The target is cytosine deaminase from Alistipes.

Target sequence: MPQLRKIASNLLWTPQGWVRHPLVGLAGDGSVRSVASCPEPDRLAFVEFRAGVLVPDFPVDFRAVFERFRAAPARPLDEWLPSVVTPGRGVLVLISGLDYDSLQPTAFTRIERL

Starting binder: MSPENKELLRRARAANEELQIFMAKYGPGQKSPEGITAETFYLIADRFIYNLIKGEITPDRKARDKETLELAEKFLAQ

A model of the two together, with the target as the first chain:
């Protein structure tokens, strides 16, 4: 049976809508195999805890792609993401330090591949 | 938004900012005396901010997240 990494966060974006308190099963090939809601991830064993917004299927050149978002006039992340996400292709990233009121970047905003 | 929730939001945002600075400097795995990591405090504070803004928080979740926020504030004060 394939091993799944279990990753918890505050939000996950999909083309179909937001998922709150996601618990994500990530396969060894980088594909997202499961998404569930887990309000208390600190009570689970073998879970990587990450604060922020998870985005599946983000382009593999994620730093350069995300810098286009940061460099452009400010707009909500979820207005921009459909222009760069191809469902079923890419990597899982974590975008942290966003302003949750506006979904816009702040001085603390970062992106990392998971 | 109620005055209570506005104050909780202000506190949670302040704590969340301090936690981000703390984690950048000392690492996300630093633990409080209660065994809670800085990253776990950040996760819960970040979630609390989101739920307060959206107005989709139950009284039980609010009370639990407020308690965790208080522990985070104590952790950051040392």
């Amino acid at each position: 049976m394939p091993q799944l990494r279990k990753i918890a966060s505050n939000l996950l974006w999909t083309p179909q809508g937001w998922v709150r308190h996601p618990l994500v099963g990530l396969a060894g090939d980088g594909s997202v195999r499961s998404v569930a809601s887990c309000p208390e991830p600190d009570r689970l064993a073998f879970v990587e805890f990450r604060a922020g917004v998870l985005v599946p299927d983000f382009p593999v050149d994620f730093r350069a792609v995300f810098e286009r978002f940061r460099a452009a006039p400010a707009r909500p992340l979820d207005e921009w993401l459909p222009s760069v996400v191809t469902p079923g292709r890419g990597v899982l990233v974590l975008i942290s330090g966003l302003d949750y009121d506006s979904l816009q970047p702040t001085a603390f905003t970062r992106i990392e591949r998971l | 938004m109620s005055p209570e929730n506005k104050e909780l939001l202000r506190r949670a945002r302040a704590a969340n900012e301090e936690l981000q600075i703390f984690m950048a400097k000392y690492g996300p795995g630093q633990k409080s005396p209660e065994g809670i990591t800085a990253e776990t405090f950040y996760l819960i504070a970040d979630r609390f901010i989101y739920n307060l803004i959206k107005g989709e928080i139950t009284p039980d979740r609010k009370a639990r997240d407020k308690e965790t926020l208080e522990l985070a504030e104590k952790f950051l004060a040392q």

All structures and effects described here come from computer models, and none has been checked by experiment.

## Design 1

R64I, in the binder's third helix, is predicted to diminish binding. It trades a positive charge for a branched hydrocarbon. Neither version settles convincingly on the target, so no contact explains the difference. The starting binder remains the current lead.

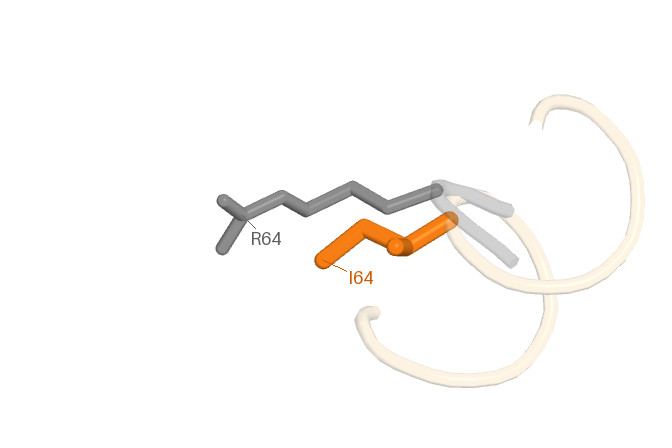
R64I, with the old binder overlaid on the new pose and no target residue near enough to draw; close-ups show old side chains in gray, new ones in orange and target residues in blue. Throughout, dashed lines are the polar contacts of just the one model drawn; the discussion ignores those that don't recur across predictions.

## Design 2

E39W comes out behind in the prediction. A bulky aromatic ring replaces an acid in the binder's second helix, but the placement stays uncertain and the cause is unclear.

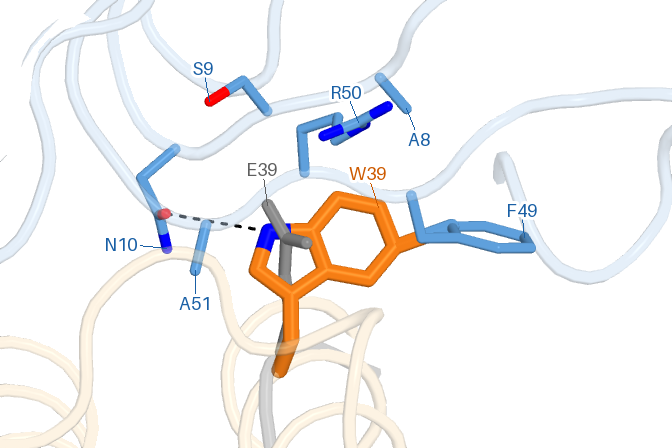
E39W with target N10, F49, R50 and A51, the old binder overlaid on the new pose.

## Design 3

Together, I21R and D46V are expected to hurt. The binder's first helix gains a charge and its second loses one. With no dependable model of either complex, the loss cannot be traced to either change.

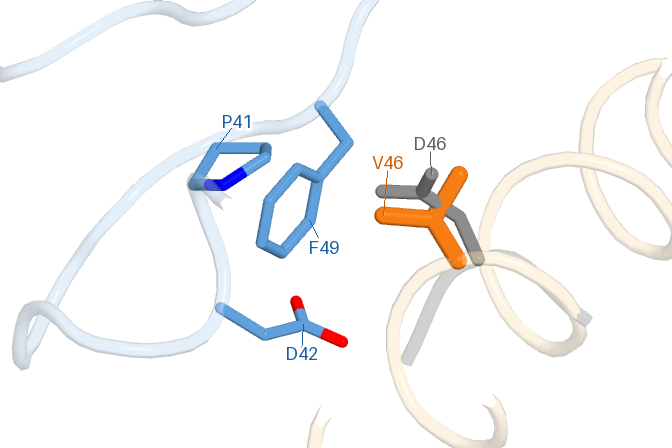
D46V with target P41, D42 and F49, the old binder overlaid on the new pose.

## Design 4

R13E with E17V gives a predicted loss. The pair reverses one charge and removes another on the binder's first helix. There is still no reliable arrangement to interpret, and the starting sequence stays.

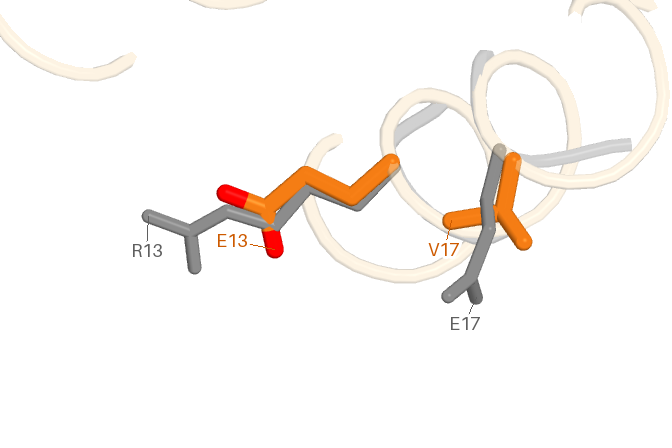
R13E and E17V, the old binder overlaid on the new pose, with no target residue close enough to show.

## Design 5

R13K with I21V is predicted to boost binding, and the binder now takes up a well-defined position. On its first helix, K13 forms a salt bridge with target D101, while V21 rests against the ring of target F108. Both changes shorten a side chain while keeping its character, which may ease the fit, though their contributions cannot be separated. This becomes the current lead.

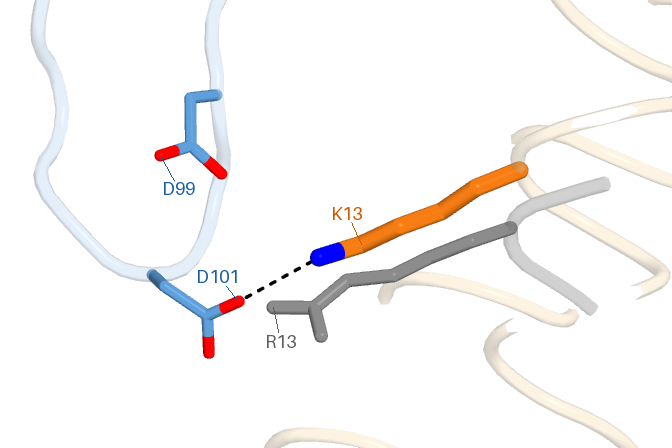
R13K with target D99 and D101.

## Design 6

K13Y brings a large predicted loss. Tyrosine cannot replace the lysine's charge pairing with target D101, and the binder's position becomes uncertain again. The salt bridge probably helps anchor the first helix, so K13 stays.

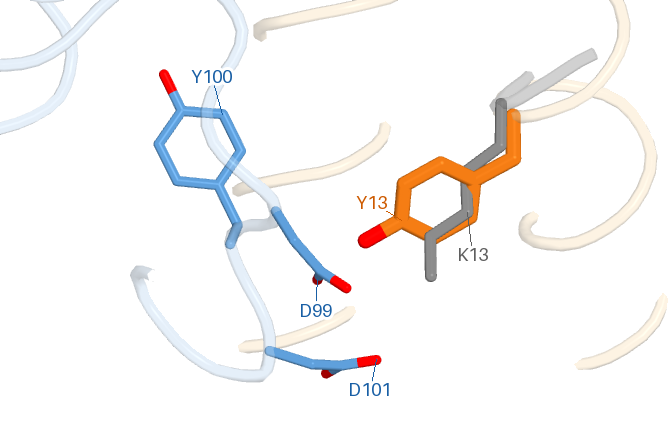
K13Y with target D99, Y100 and D101.

## Design 7

E17K is expected to hurt. In the current lead, binder E17 lies against target F108, whereas the lysine version has no reliable placement. Reversing the charge may disturb this part of the first helix, but the contact with a neutral ring does not itself explain the preference.

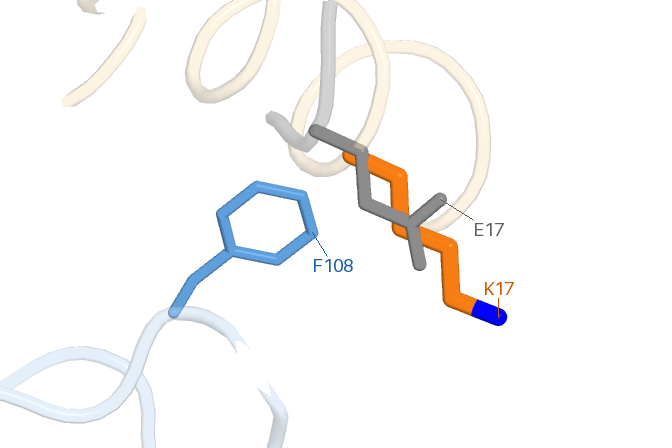
E17K with target F108.

## Design 8

The combination of K13W and Y50E falls far behind in the prediction. It removes the binder's salt bridge to target D101 along with a second-helix tyrosine that touches target N10, L11, H21 and Y100 and hydrogen-bonds to R20. No convincing complex remains, and either change could be responsible.

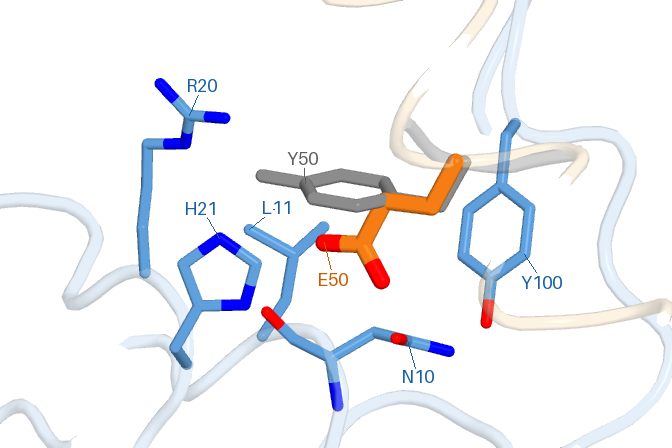
Y50E with target N10, L11, R20, H21 and Y100, the variant overlaid on the earlier design's pose.

## Design 9

L43N is predicted to boost binding substantially. The leucine, in the binder's second helix, leans on target F49, R50 and A51. Asparagine stays against F49 and A51 and adds hydrogen bonds to the backbone of both. Its amide probably satisfies polar backbone groups that leucine can only cover. Although binder Y42 loses its contact with target A51 and its hydrogen bond to R110, this design becomes the current lead.

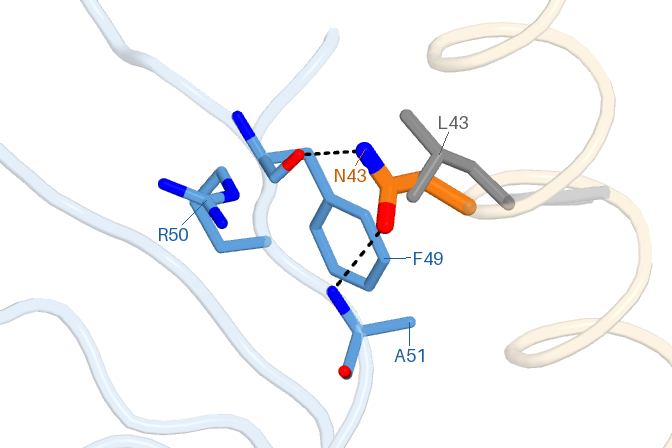
L43N with target F49, R50 and A51.

## Design 10

R47K, in the second helix, comes out far behind in the prediction. Both side chains touch target F49, but only arginine forms a salt bridge with target D42, probably thanks to its longer reach and broad charged tip. Binder R64 also moves near target R43, an unfavorable meeting of positive charges. A new hydrogen bond from binder Q20 to the backbone of target F108 does not compensate.

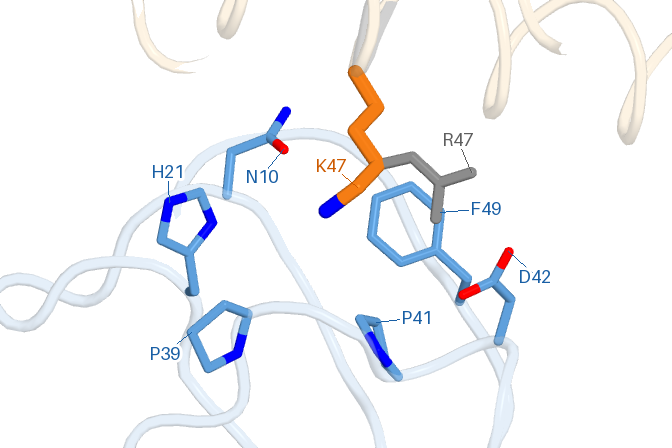
R47K with target P39, P41, D42 and F49.

## Design 11

Y50E, now on its own, is a predicted loss. The glutamate forms a salt bridge with target R20, and binder N51 gains a hydrogen bond to the same arginine. However, of the tyrosine's contacts with target N10, L11, H21 and Y100, those with L11 and H21 disappear. Covering this patch with a ring appears to be worth more than the added charge pair.

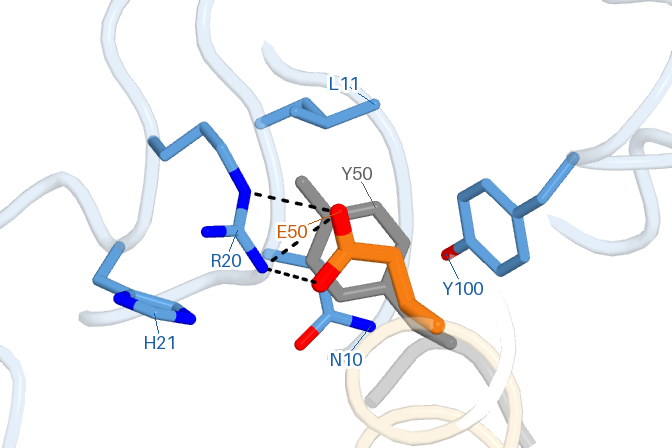
Y50E with target N10, L11, R20, H21 and Y100.

## Design 12

Q20A with Y50W is predicted to diminish binding. Alanine on the binder's first helix still touches target F108 but cannot make the glutamine's hydrogen bond to R110. Tryptophan reaches target L103 and keeps N10, L11 and Y100, while giving up H21 and the hydrogen bond to R20.

Elsewhere, binder K13 and N16 gain contacts with target Y100, and binder Y42 returns to target A51. The lost interactions may outweigh these, but neither change is tested alone.

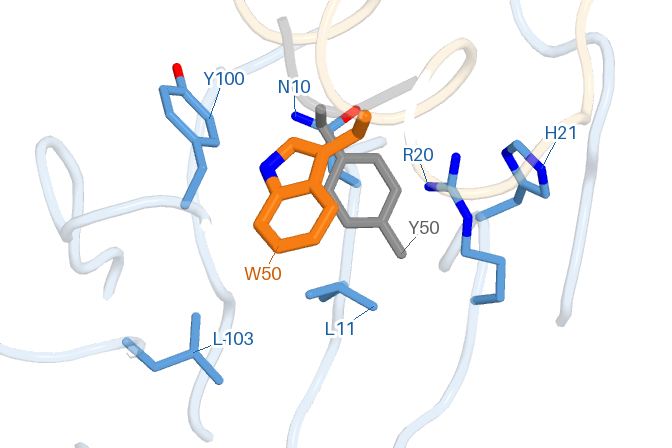
Y50W with target N10, L11, R20, H21, Y100 and L103.

## Design 13

Y50Q is expected to hurt badly, and the model no longer places the binder reliably. Glutamine offers neither the tyrosine's broad ring nor the charge that lets glutamate pair with target R20, which may be why it fares worse than both.

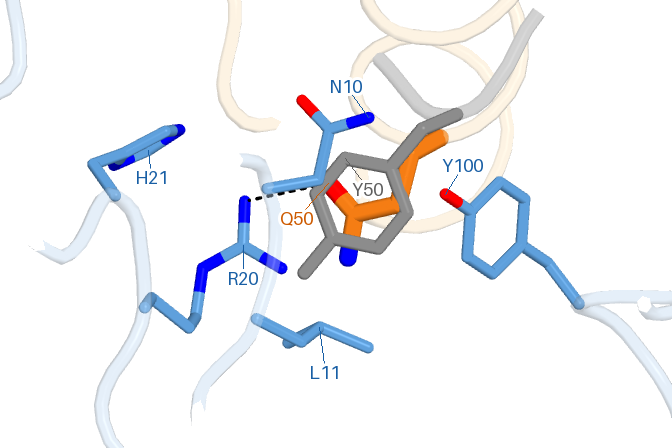
Y50Q with target N10, L11, R20, H21 and Y100.

## Design 14

With N43S, the predicted loss is large. Serine still touches target F49 but loses A51 and both backbone hydrogen bonds, probably because it is too short to stand in for the amide. Binder Y50 also loses its hydrogen bond to target R20, and binder R64 approaches the like-charged target R43.

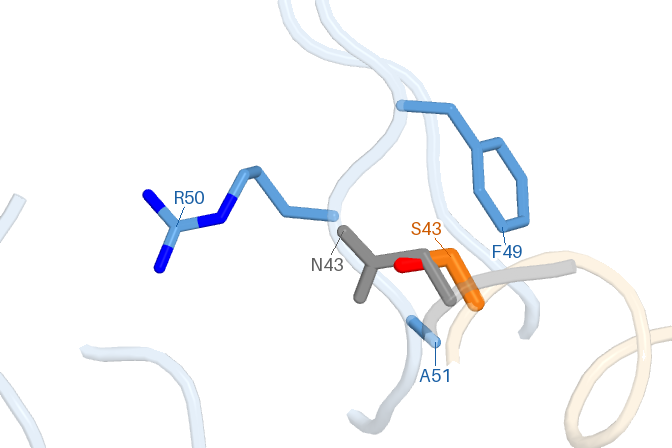
N43S with target F49, R50 and A51.

## Design 15

N43A also comes out behind in the prediction, though by less than serine. Alanine likewise keeps only the contact with target F49, without the disturbances elsewhere. Since leucine, serine and alanine all trail asparagine, its paired backbone hydrogen bonds look like the important feature. The current lead keeps N43.

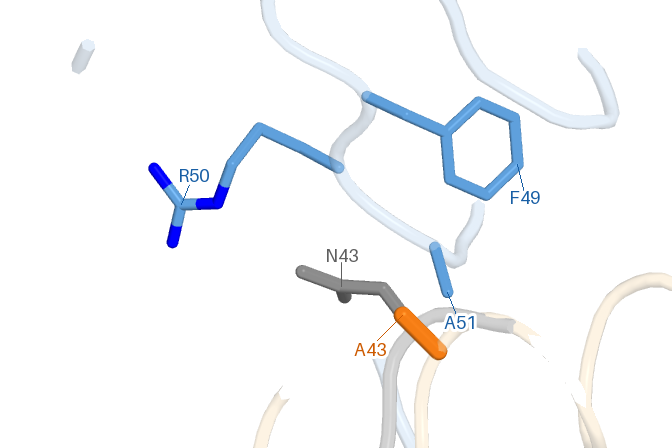
N43A with target F49, R50 and A51.

## Design 16

E56D, in the loop after the binder's second helix, gives a predicted gain. The shorter acid keeps a hydrogen bond to target H21 but loses the glutamate's close contact and salt bridge with R20. Meanwhile, binder R64 gains a salt bridge with target E40. The local contacts do not explain the improvement, which may come from the third helix sitting better. This is the new current lead.

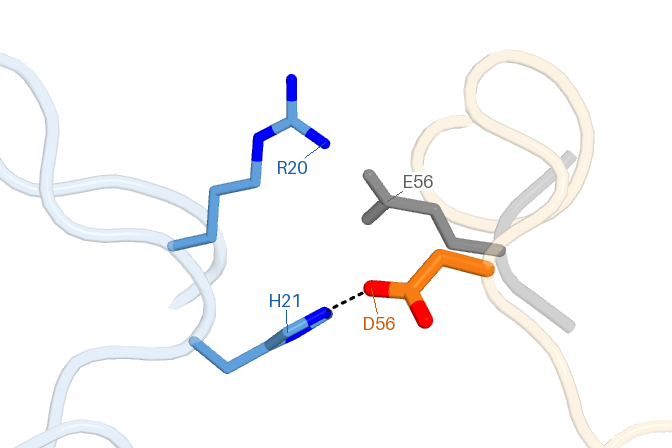
E56D with target R20 and H21.

## Design 17

Y50N with I53L is predicted to diminish binding sharply. In the current lead's second helix, Y50 covers target N10, L11, H21 and Y100, and I53 touches target D101. After the changes, the complex is poorly defined. Removing the ring is the likelier cause, given the glutamine result, but a contribution from leucine cannot be excluded.

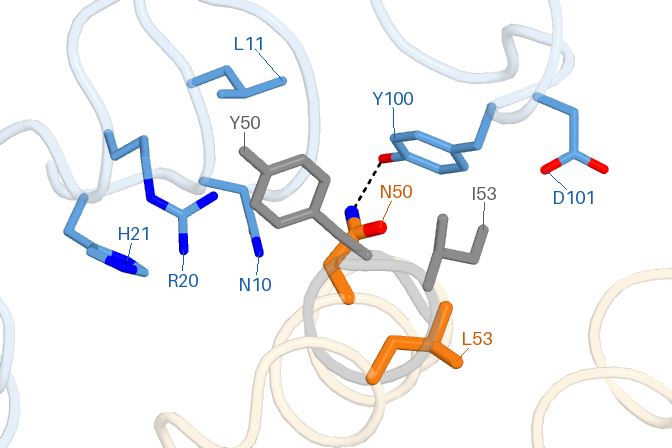
Y50N and I53L with target N10, L11, R20, H21, Y100 and D101.

## Design 18

T58S with E67K leaves predicted binding essentially unchanged. Binder loop position 58 only grazes target E40 with either side chain, and third-helix position 67 has no lasting contact with the target. Binder N51 gains a hydrogen bond to target H21 as binder Y50 loses touch with it. Both changed positions seem peripheral, and neither change is kept.

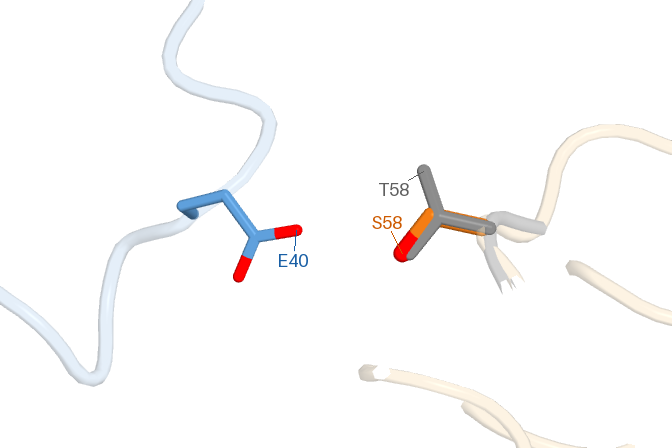
T58S with target E40.

## Design 19

Y50F with K54Q comes out ahead in the prediction. Phenylalanine preserves the contacts with target N10, L11, H21 and Y100, suggesting that the ring matters more than the hydroxyl. One helical turn along the binder, lysine only brushes target R20, whereas glutamine hydrogen-bonds to it. Replacing a like charge with a neutral acceptor plausibly helps, although the gain belongs to the pair. Both changes are kept.

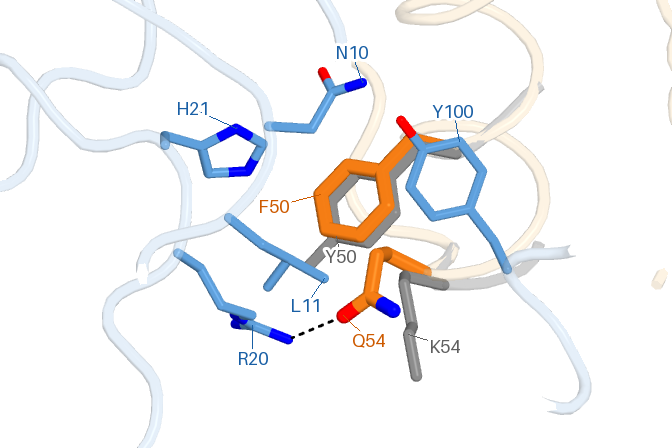
Y50F and K54Q with target N10, L11, R20, H21 and Y100.

## What the predictions favor

Design 19 is the best overall, with a confidently modelled interface and predicted binding far above the start. It carries R13K, I21V, L43N, Y50F, K54Q and E56D.

Final binder: MSPENKELLRRAKAANEELQVFMAKYGPGQKSPEGITAETFYNIADRFIFNLIQGDITPDRKARDKETLELAEKFLAQ

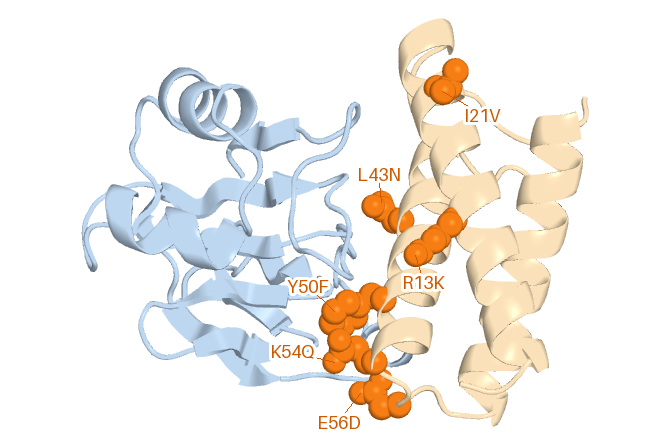
The final complex, with the target in pale blue, the binder in pale orange and side chains that differ from the start as orange spheres.

The predictions favor an interface centered on the binder's second helix. It needs asparagine at 43 for the backbone of target F49 and A51, arginine at 47 for target D42, and a six-membered aromatic ring at 50 against target N10, L11, H21 and Y100. In the final model, binder D46 also hydrogen-bonds to target N10 and Y100, and binder Y42 to the backbone of target G97.

Complementary charges and polar groups surround this center. Binder K13 pairs with target D101, binder E39 with target R50, and binder R61 and R64 with target E40. Target R20 takes a hydrogen bond from binder Q54 and, in the final model, a salt bridge from binder D56. Binder Q20 and V21 lie against target F108, with the glutamine also bonding to R110. Several of these roles rest on modelled contacts rather than isolated changes.

The changes to avoid, according to the predictions, are an aromatic residue at binder position 13, lysine at 17 or 47, leucine or a very small side chain at 43, and a polar side chain without a ring at 50.